Engineer: The target is a bacterial DUF167 domain-containing protein: MNEINKIIHVKVFPISKKERVIQHTSDTFDVYVREPAQKNLANIRVREIIAEHLGIPIAQAVIQTGHRARKKTFMVNTRGTY

The starting antibody Fv, numbered sequentially along each chain, is: VH: EVQLVQSGAEVKKPGESLKISCKGSGYTSTYGIIGWVRQMPGKGLEWMGIIRLAKGRTRYSPSFQGQVTISADKSISTAYLQWSSLKASDTAMYYCARLEVGEEHTMFWGQGTLVTVSS VL: DIVMTQSPDSLAVSLGERATINCKSSQSLSMLNGDEHALAWYQQKPGQPPKLLIYWASTRASGVPDRFSGSGSGTDFTLTISSLQAEDVAVYYCQQLLVLPFTFGQGTKVEIK

The two are predicted to dock like this:
Amino acid sequence: MNEINKIIHVKVFPISKKERVIQHTSDTFDVYVREPAQKNLANIRVREIIAEHLGIPIAQAVIQTGHRARKKTFMVNTRGTY
Amino acid sequence: EVQLVQSGAEVKKPGESLKISCKGSGYTSTYGIIGWVRQMPGKGLEWMGIIRLAKGRTRYSPSFQGQVTISADKSISTAYLQWSSLKASDTAMYYCARLEVGEEHTMFWGQGTLVTVSS
Amino acid sequence: DIVMTQSPDSLAVSLGERATINCKSSQSLSMLNGDEHALAWYQQKPGQPPKLLIYWASTRASGVPDRFSGSGSGTDFTLTISSLQAEDVAVYYCQQLLVLPFTFGQGTKVEIK
Repeated sequence: MNEINKIIHVKVFPISKKERVIQHTSDTFDVYVREPAQKNLANIRVREIIAEHLGIPIAQAVIQTGHRARKKTFMVNTRGTY
Repeated sequence: EVQLVQSGAEVKKPGESLKISCKGSGYTSTYGIIGWVRQMPGKGLEWMGIIRLAKGRTRYSPSFQGQVTISADKSISTAYLQWSSLKASDTAMYYCARLEVGEEHTMFWGQGTLVTVSS
Repeated sequence: DIVMTQSPDSLAVSLGERATINCKSSQSLSMLNGDEHALAWYQQKPGQPPKLLIYWASTRASGVPDRFSGSGSGTDFTLTISSLQAEDVAVYYCQQLLVLPFTFGQGTKVEIK
């Protein structure tokens, strides 16, 4: 049972008119944010959107790879979703 | 800027019901959680529970499960804390708080609602 | 639930001296990447809501004087006031934000000696 810690793949679309998340598979997502990519603003908002979508605390979603890239991986813990 | 404005102080008798509110404004997003925190006179901060505004789902601290109801009306950006039957031990300051991770990763606090329950 | 224990319960410090408050969690507060820690520090003065000082264990909130600093990792965290001022008389709380419920420490009262 690996539902405690998972790796998910997120493609980020900054400077979008509307925030949204599109889940393509159990572990792949497109995330649209209004924020620009600079000064970590988009990363912060993507983290919030992913945590909201999965129903987990923000502290349980962290960027693993791709901090400066459109394609990122997050490590998430989905135990205790609400 | 995020602002949380709580309803005014209440003086009640044991057995009465009460619903207090926390109205938010200035959100950069429609997402988020609202938490409720109790502070009994002269005591520390106690986390009571939260509601996830988008889905209306709640999660309570075990000490408060079944003791209060947390709810929200998303259309007016307002969260609620309510009791069906107040006890004298419910006398406390009640804060709402919103976690906003934005630039500052901050928790924004309401001004508090003093609830006094006495005969 | 993660239990948060502060020490001391109260301390008295002379103006201009260093105040040190410890917070211990019953479980590690390290986030999944190991770099961040889900701990916040608050200051509360009488009649006021709590005010955020430090988030993610060591990042100072906007407008907070640089005499306030946070440090620590895992289960052991420290709030330091490098040179206590009169306006720093308050109760200080730590809070974990890793898992629900987001529990608080019991508080540490700081007074002028």

How does it sit?

Analyst: Structures and outcomes here are computed predictions, not measurements. Heavy-chain Tyr31, Arg52 and Val101 meet the target helix bearing Glu48, Ile49 and Glu52, while several side chains gather around target Tyr82. Light-chain Glu36 forms a salt bridge with target Arg47, and light-chain Leu98 holds target Gln60.

Engineer: What happens with heavy-chain Y31K and A54T plus light-chain E36N?

Analyst: That mutant ranks worse. In CDR-H1, lysine gives up the ring's packing against target Ile49 and Glu52. In CDR-L1, neutral asparagine loses the salt bridge. Heavy-chain position 54 stays marginal, and the pose shifts. Either loss could be responsible.

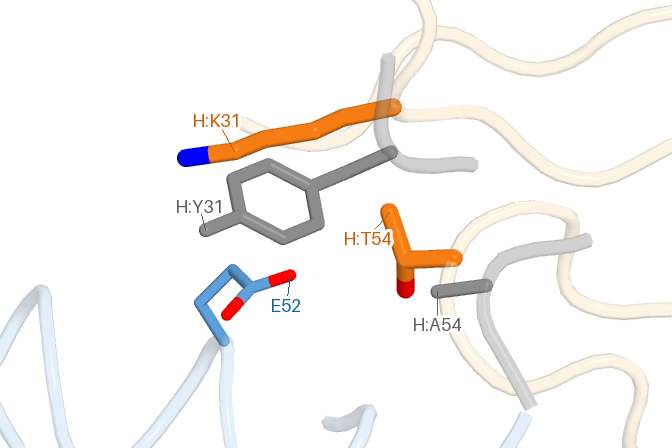
Heavy-chain Y31K and A54T near target Glu52, with old side chains gray, new ones orange and target residues blue. The close-ups each come from a single predicted structure, whose polar contacts are dashed; a bond that most other predictions lack is treated as absent in the text.

Engineer: And light-chain L100F, in CDR-L3?

Analyst: It ranks about the same. Leucine rests against target Tyr82, whereas phenylalanine only grazes target Pro57. New contacts from heavy-chain Tyr31 to target Arg20 and Val21 may compensate.

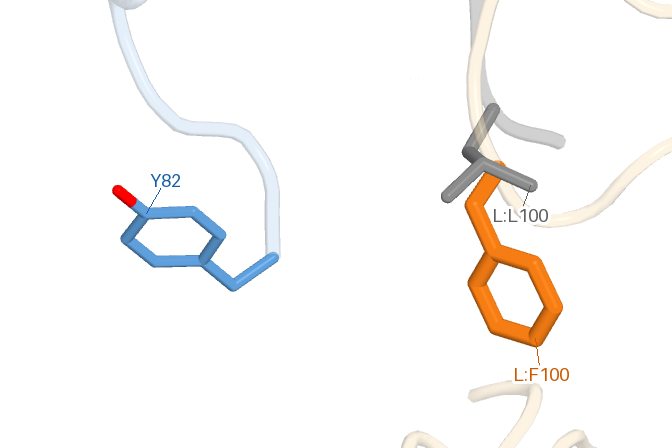
Light-chain L100F with target Tyr82.

Engineer: Suppose L100F comes with heavy-chain E104D?

Analyst: The pair is predicted to be harmless, but no improvement. Neither acid at this CDR-H3 position steadily touches the target, and the phenylalanine again makes only glancing contact.

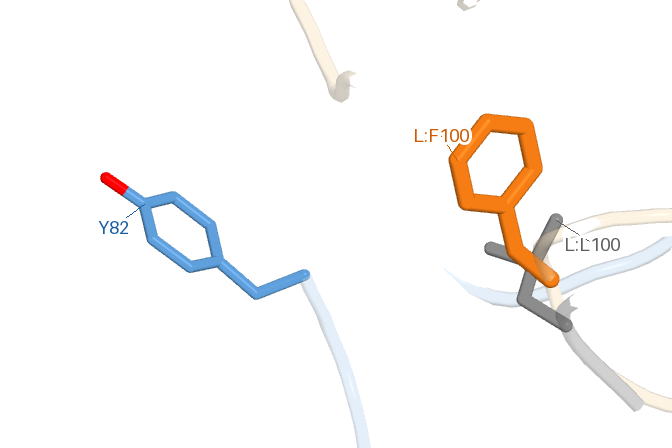
Light-chain L100F beside target Tyr82.

Engineer: What about heavy-chain S29W with light-chain E36D and L97M?

Analyst: It is a far poorer predicted binder, with no reliable placement. Tryptophan removes the CDR-H1 hydroxyl that bonds to target Arg45, and the shorter aspartate may struggle to reach target Arg47. Light-chain Leu97 only skims the target to begin with. The effects cannot be separated.

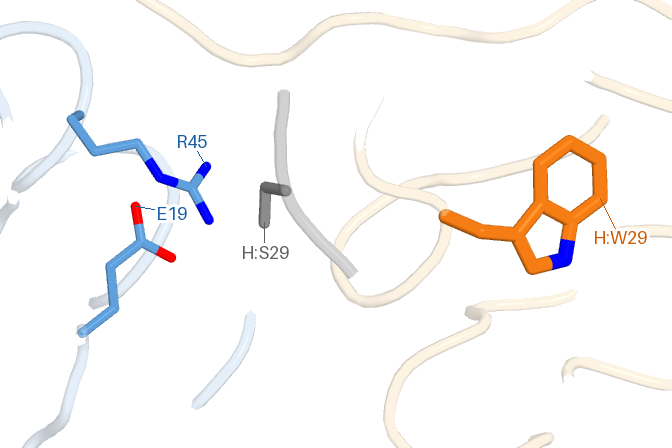
Heavy-chain S29W, laid onto the earlier pose, with target Glu19 and Arg45.

Engineer: Heavy-chain V101L, in CDR-H3?

Analyst: That is predicted to diminish binding sharply, and the pose becomes uncertain. Valine lies against target Glu48 and hydrogen-bonds to it through its backbone. Leucine is also hydrophobic, but its longer, differently branched shape may not fit.

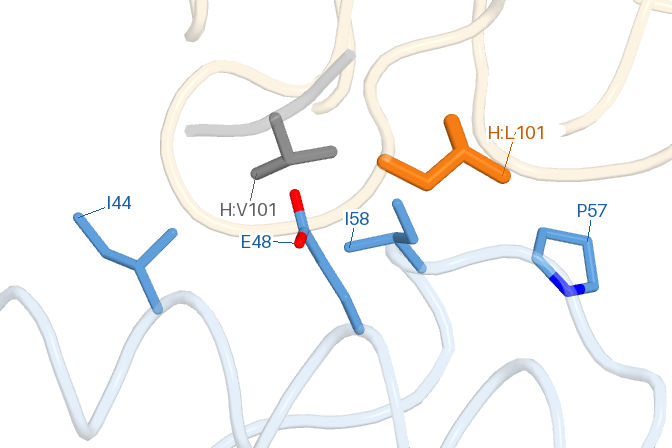
Heavy-chain V101L, laid onto the earlier pose, with target Ile44, Glu48, Pro57 and Ile58.

Engineer: How do heavy-chain R57V and light-chain L32I fare?

Analyst: They rank far worse, with no trustworthy pose. In CDR-H2, arginine lies along target Tyr82, which short valine may not reach. In CDR-L1, isoleucine's branching could disturb leucine's fit against target Met75 and Val76.

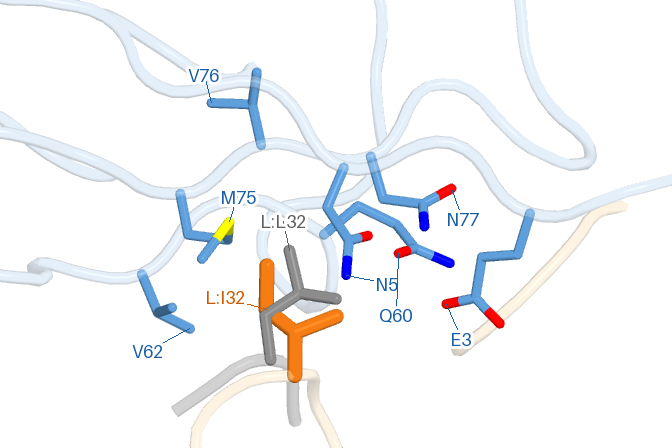
Light-chain L32I with target residues including Val62, Met75 and Val76.

Engineer: Heavy-chain Y31R alone?

Analyst: It is predicted to bind much more weakly, and its placement is unresolved. Arginine might seem a match for target Glu52, but tyrosine also covers hydrophobic target Ile49. That broad ring probably matters more than a complementary charge.

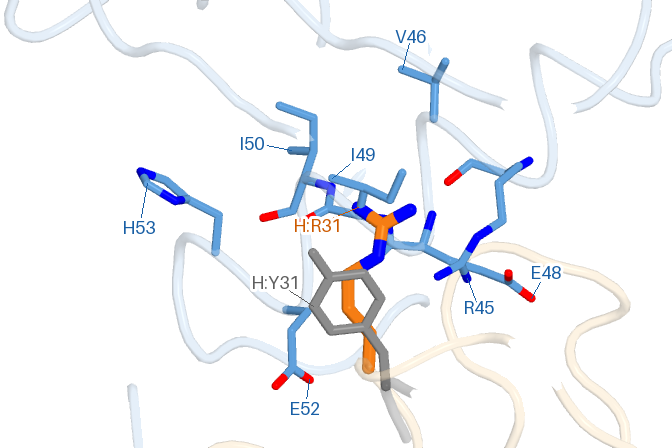
Heavy-chain Y31R, laid onto the earlier pose, with target Arg45, Ile49 and Glu52.

Engineer: And light-chain L98F, in CDR-L3?

Analyst: This swap is predicted to be very harmful. Leucine meets target Gln60 with both its side chain and a backbone hydrogen bond. The ring may be hard to accommodate in this setting, though there is no dependable pose to show it.

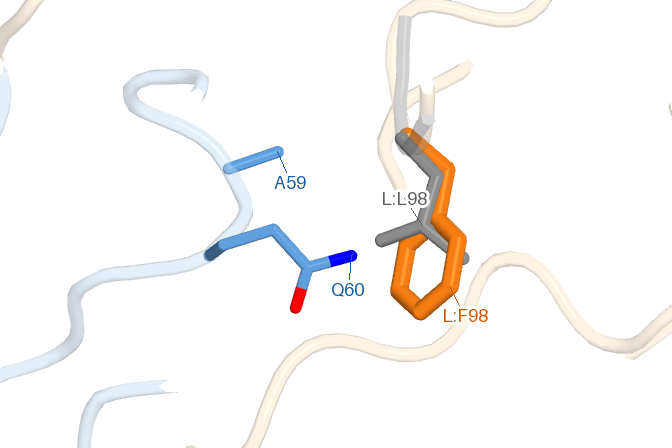
Light-chain L98F, laid onto the earlier pose, with target Ala59 and Gln60.

Engineer: What of heavy-chain G102N with light-chain L32Y and L98V?

Analyst: The mutant ranks far worse and has no settled pose. Asparagine may restrict CDR-H3 where glycine brushes target Ile44 and Glu48. Replacing the leucines could also upset packing against target Met75, Val76 and Gln60. No single swap can be blamed.

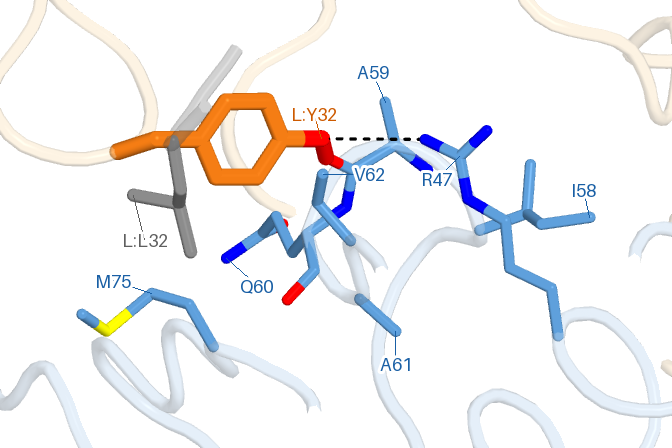
Light-chain L32Y with target residues including Gln60, Val62 and Met75.

Engineer: Suppose light-chain L98F is paired with heavy-chain I33R?

Analyst: That is a better predicted binder, and becomes the working design. In CDR-H1, isoleucine hardly reaches target Tyr82, while the longer arginine hydrogen-bonds to the backbone of target Ile56. The pose shifts, and phenylalanine lies against target Ala59 and Gln60, keeping the backbone bond. Light-chain Leu32 leaves target Met75 and Val76. Since L98F alone fares badly, the arginine appears to enable an arrangement that accepts the ring.

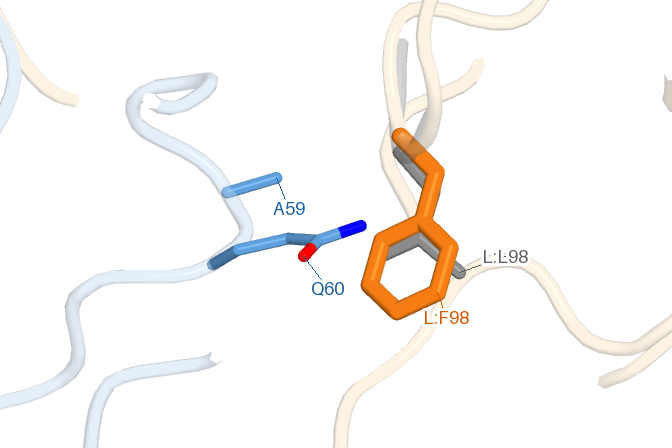
Light-chain L98F with target Ala59 and Gln60.

Engineer: From there, heavy-chain R52S, K55T and E104D?

Analyst: Together they are predicted to boost binding, and all carry forward. In CDR-H2, arginine spans target Glu52, His53, Gly55 and Tyr82, whereas serine concentrates on Glu52 with a hydrogen bond. Threonine just brushes that glutamate, and aspartate stays clear of the target. Heavy-chain Tyr31 gains contacts with target Arg20 and Val21. Serine may relieve crowding beside heavy-chain Arg33, but its contribution is not isolated.

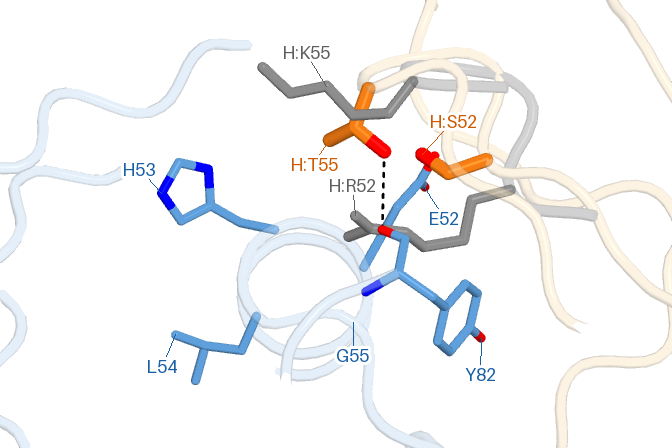
Heavy-chain R52S and K55T with target Glu52, His53, Gly55 and Tyr82.

Engineer: What about heavy-chain R33P with S52R?

Analyst: It ranks worse than the working design. Proline touches target Tyr82 but cannot donate hydrogen bonds. The restored arginine takes over the bond to target Ile56 and forms a salt bridge with target Glu52. However, the pose shifts, and CDR-H1 loses contacts with target Glu19 and Arg20. Where the arginine reaches from seems to matter.

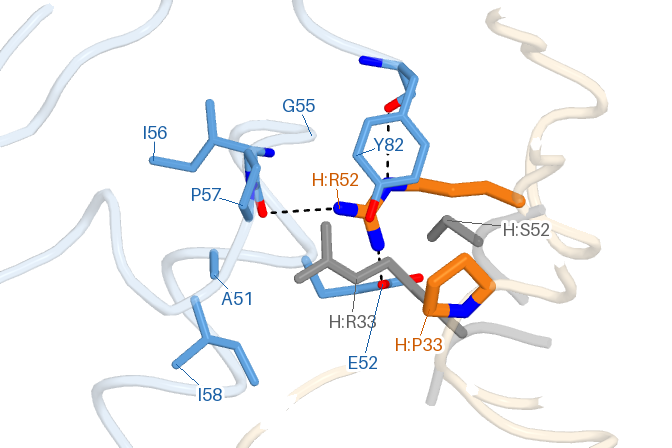
Heavy-chain S52R and R33P with target Glu52, Ile56 and Tyr82.

Engineer: Heavy-chain Y31T, R57G and E103Y?

Analyst: This mutant is predicted to bind far more weakly. Threonine hydrogen-bonds to target Arg45 but abandons tyrosine's spread across target Glu19, Arg20, Val21, Ile49 and Glu52. Glycine gives up most contact with target Tyr82. The new CDR-H3 tyrosine reaches target Leu41, apparently too little to compensate.

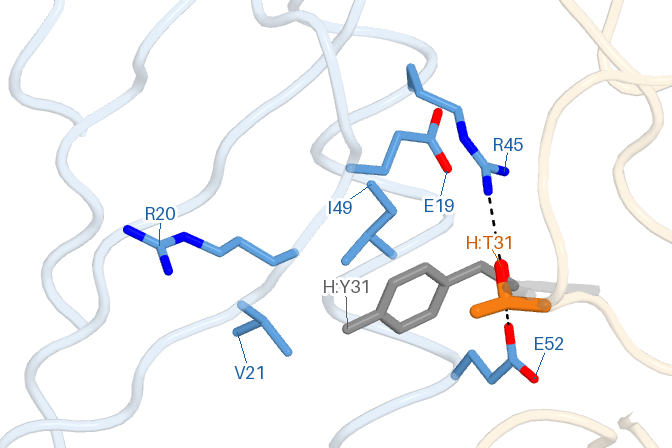
Heavy-chain Y31T with target Glu19, Arg20, Val21, Arg45, Ile49 and Glu52.

Engineer: Heavy-chain G102K by itself?

Analyst: The ranking is essentially unchanged, so the working design keeps glycine. Glycine skims target Ile44, while lysine lies against target Arg45. Their like charges may offset the added contact.

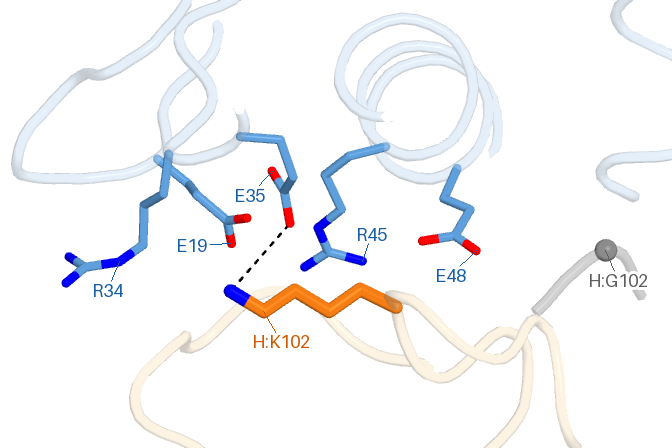
Heavy-chain G102K with target residues including Arg45 and Glu48.

Engineer: And heavy-chain Y31Q and R33K with light-chain V99S?

Analyst: It is a poorer predicted binder. Glutamine merely grazes target Arg45, losing the ring's contacts. Lysine touches target Tyr82 but loses arginine's hydrogen bonds to it and to target Ile56, so charge alone seems insufficient to hold them. Light-chain position 99 remains peripheral.

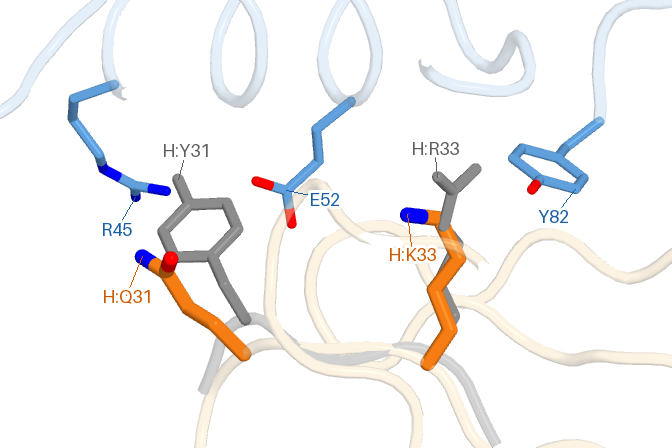
Heavy-chain Y31Q and R33K with target Arg45, Glu52 and Tyr82.

Engineer: What does light-chain L100F do in this working design?

Analyst: Here it is predicted to be helpful, and is kept. The side chain leaves target Tyr82 and settles against target Ile56 and Pro57, a hydrophobic surface suited to a ring. Earlier it only grazed Pro57, so the intervening swaps probably position it better.

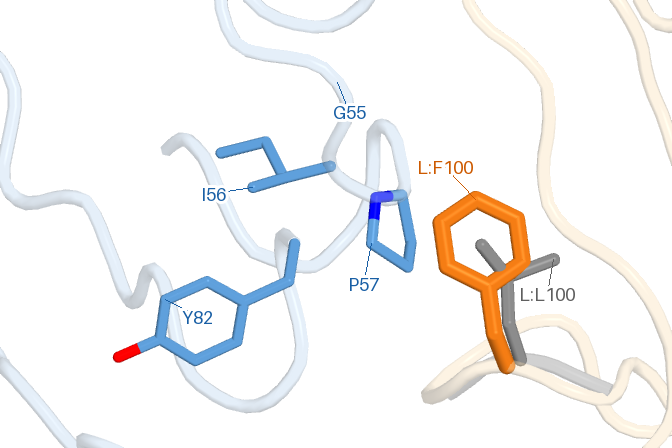
Light-chain L100F with target Gly55, Ile56, Pro57 and Tyr82.

Engineer: Which design is best overall?

Analyst: The one combining heavy-chain I33R, R52S, K55T and E104D with light-chain L98F and L100F. It ranks far better than the start, with a confidently predicted interface: VH: EVQLVQSGAEVKKPGESLKISCKGSGYTSTYGRIGWVRQMPGKGLEWMGIISLATGRTRYSPSFQGQVTISADKSISTAYLQWSSLKASDTAMYYCARLEVGEDHTMFWGQGTLVTVSS VL: DIVMTQSPDSLAVSLGERATINCKSSQSLSMLNGDEHALAWYQQKPGQPPKLLIYWASTRASGVPDRFSGSGSGTDFTLTISSLQAEDVAVYYCQQLFVFPFTFGQGTKVEIK

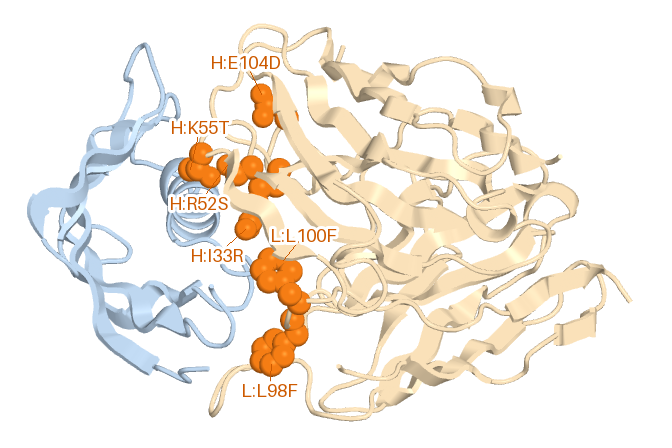
The final complex, with the target pale blue, the binder pale orange and changed side chains as orange spheres.

Engineer: What does this target want from a binder?

Analyst: The predictions favor an aromatic heavy-chain Tyr31 spanning target Val21 and Ile49, heavy-chain Arg33 reaching the backbone of target Ile56, and, alongside it, a small polar heavy-chain Ser52 at target Glu52. With those present, they favor light-chain phenylalanines at 98, against target Gln60, and 100, against target Ile56 and Pro57.

With less direct evidence, they support keeping heavy-chain Ser29 and Arg57 for hydrogen bonding, and light-chain Glu36 opposite target Arg47. They disfavor trading heavy-chain Tyr31 for a nonaromatic polar residue, lengthening heavy-chain Val101 to leucine, or introducing light-chain Phe98 without heavy-chain Arg33.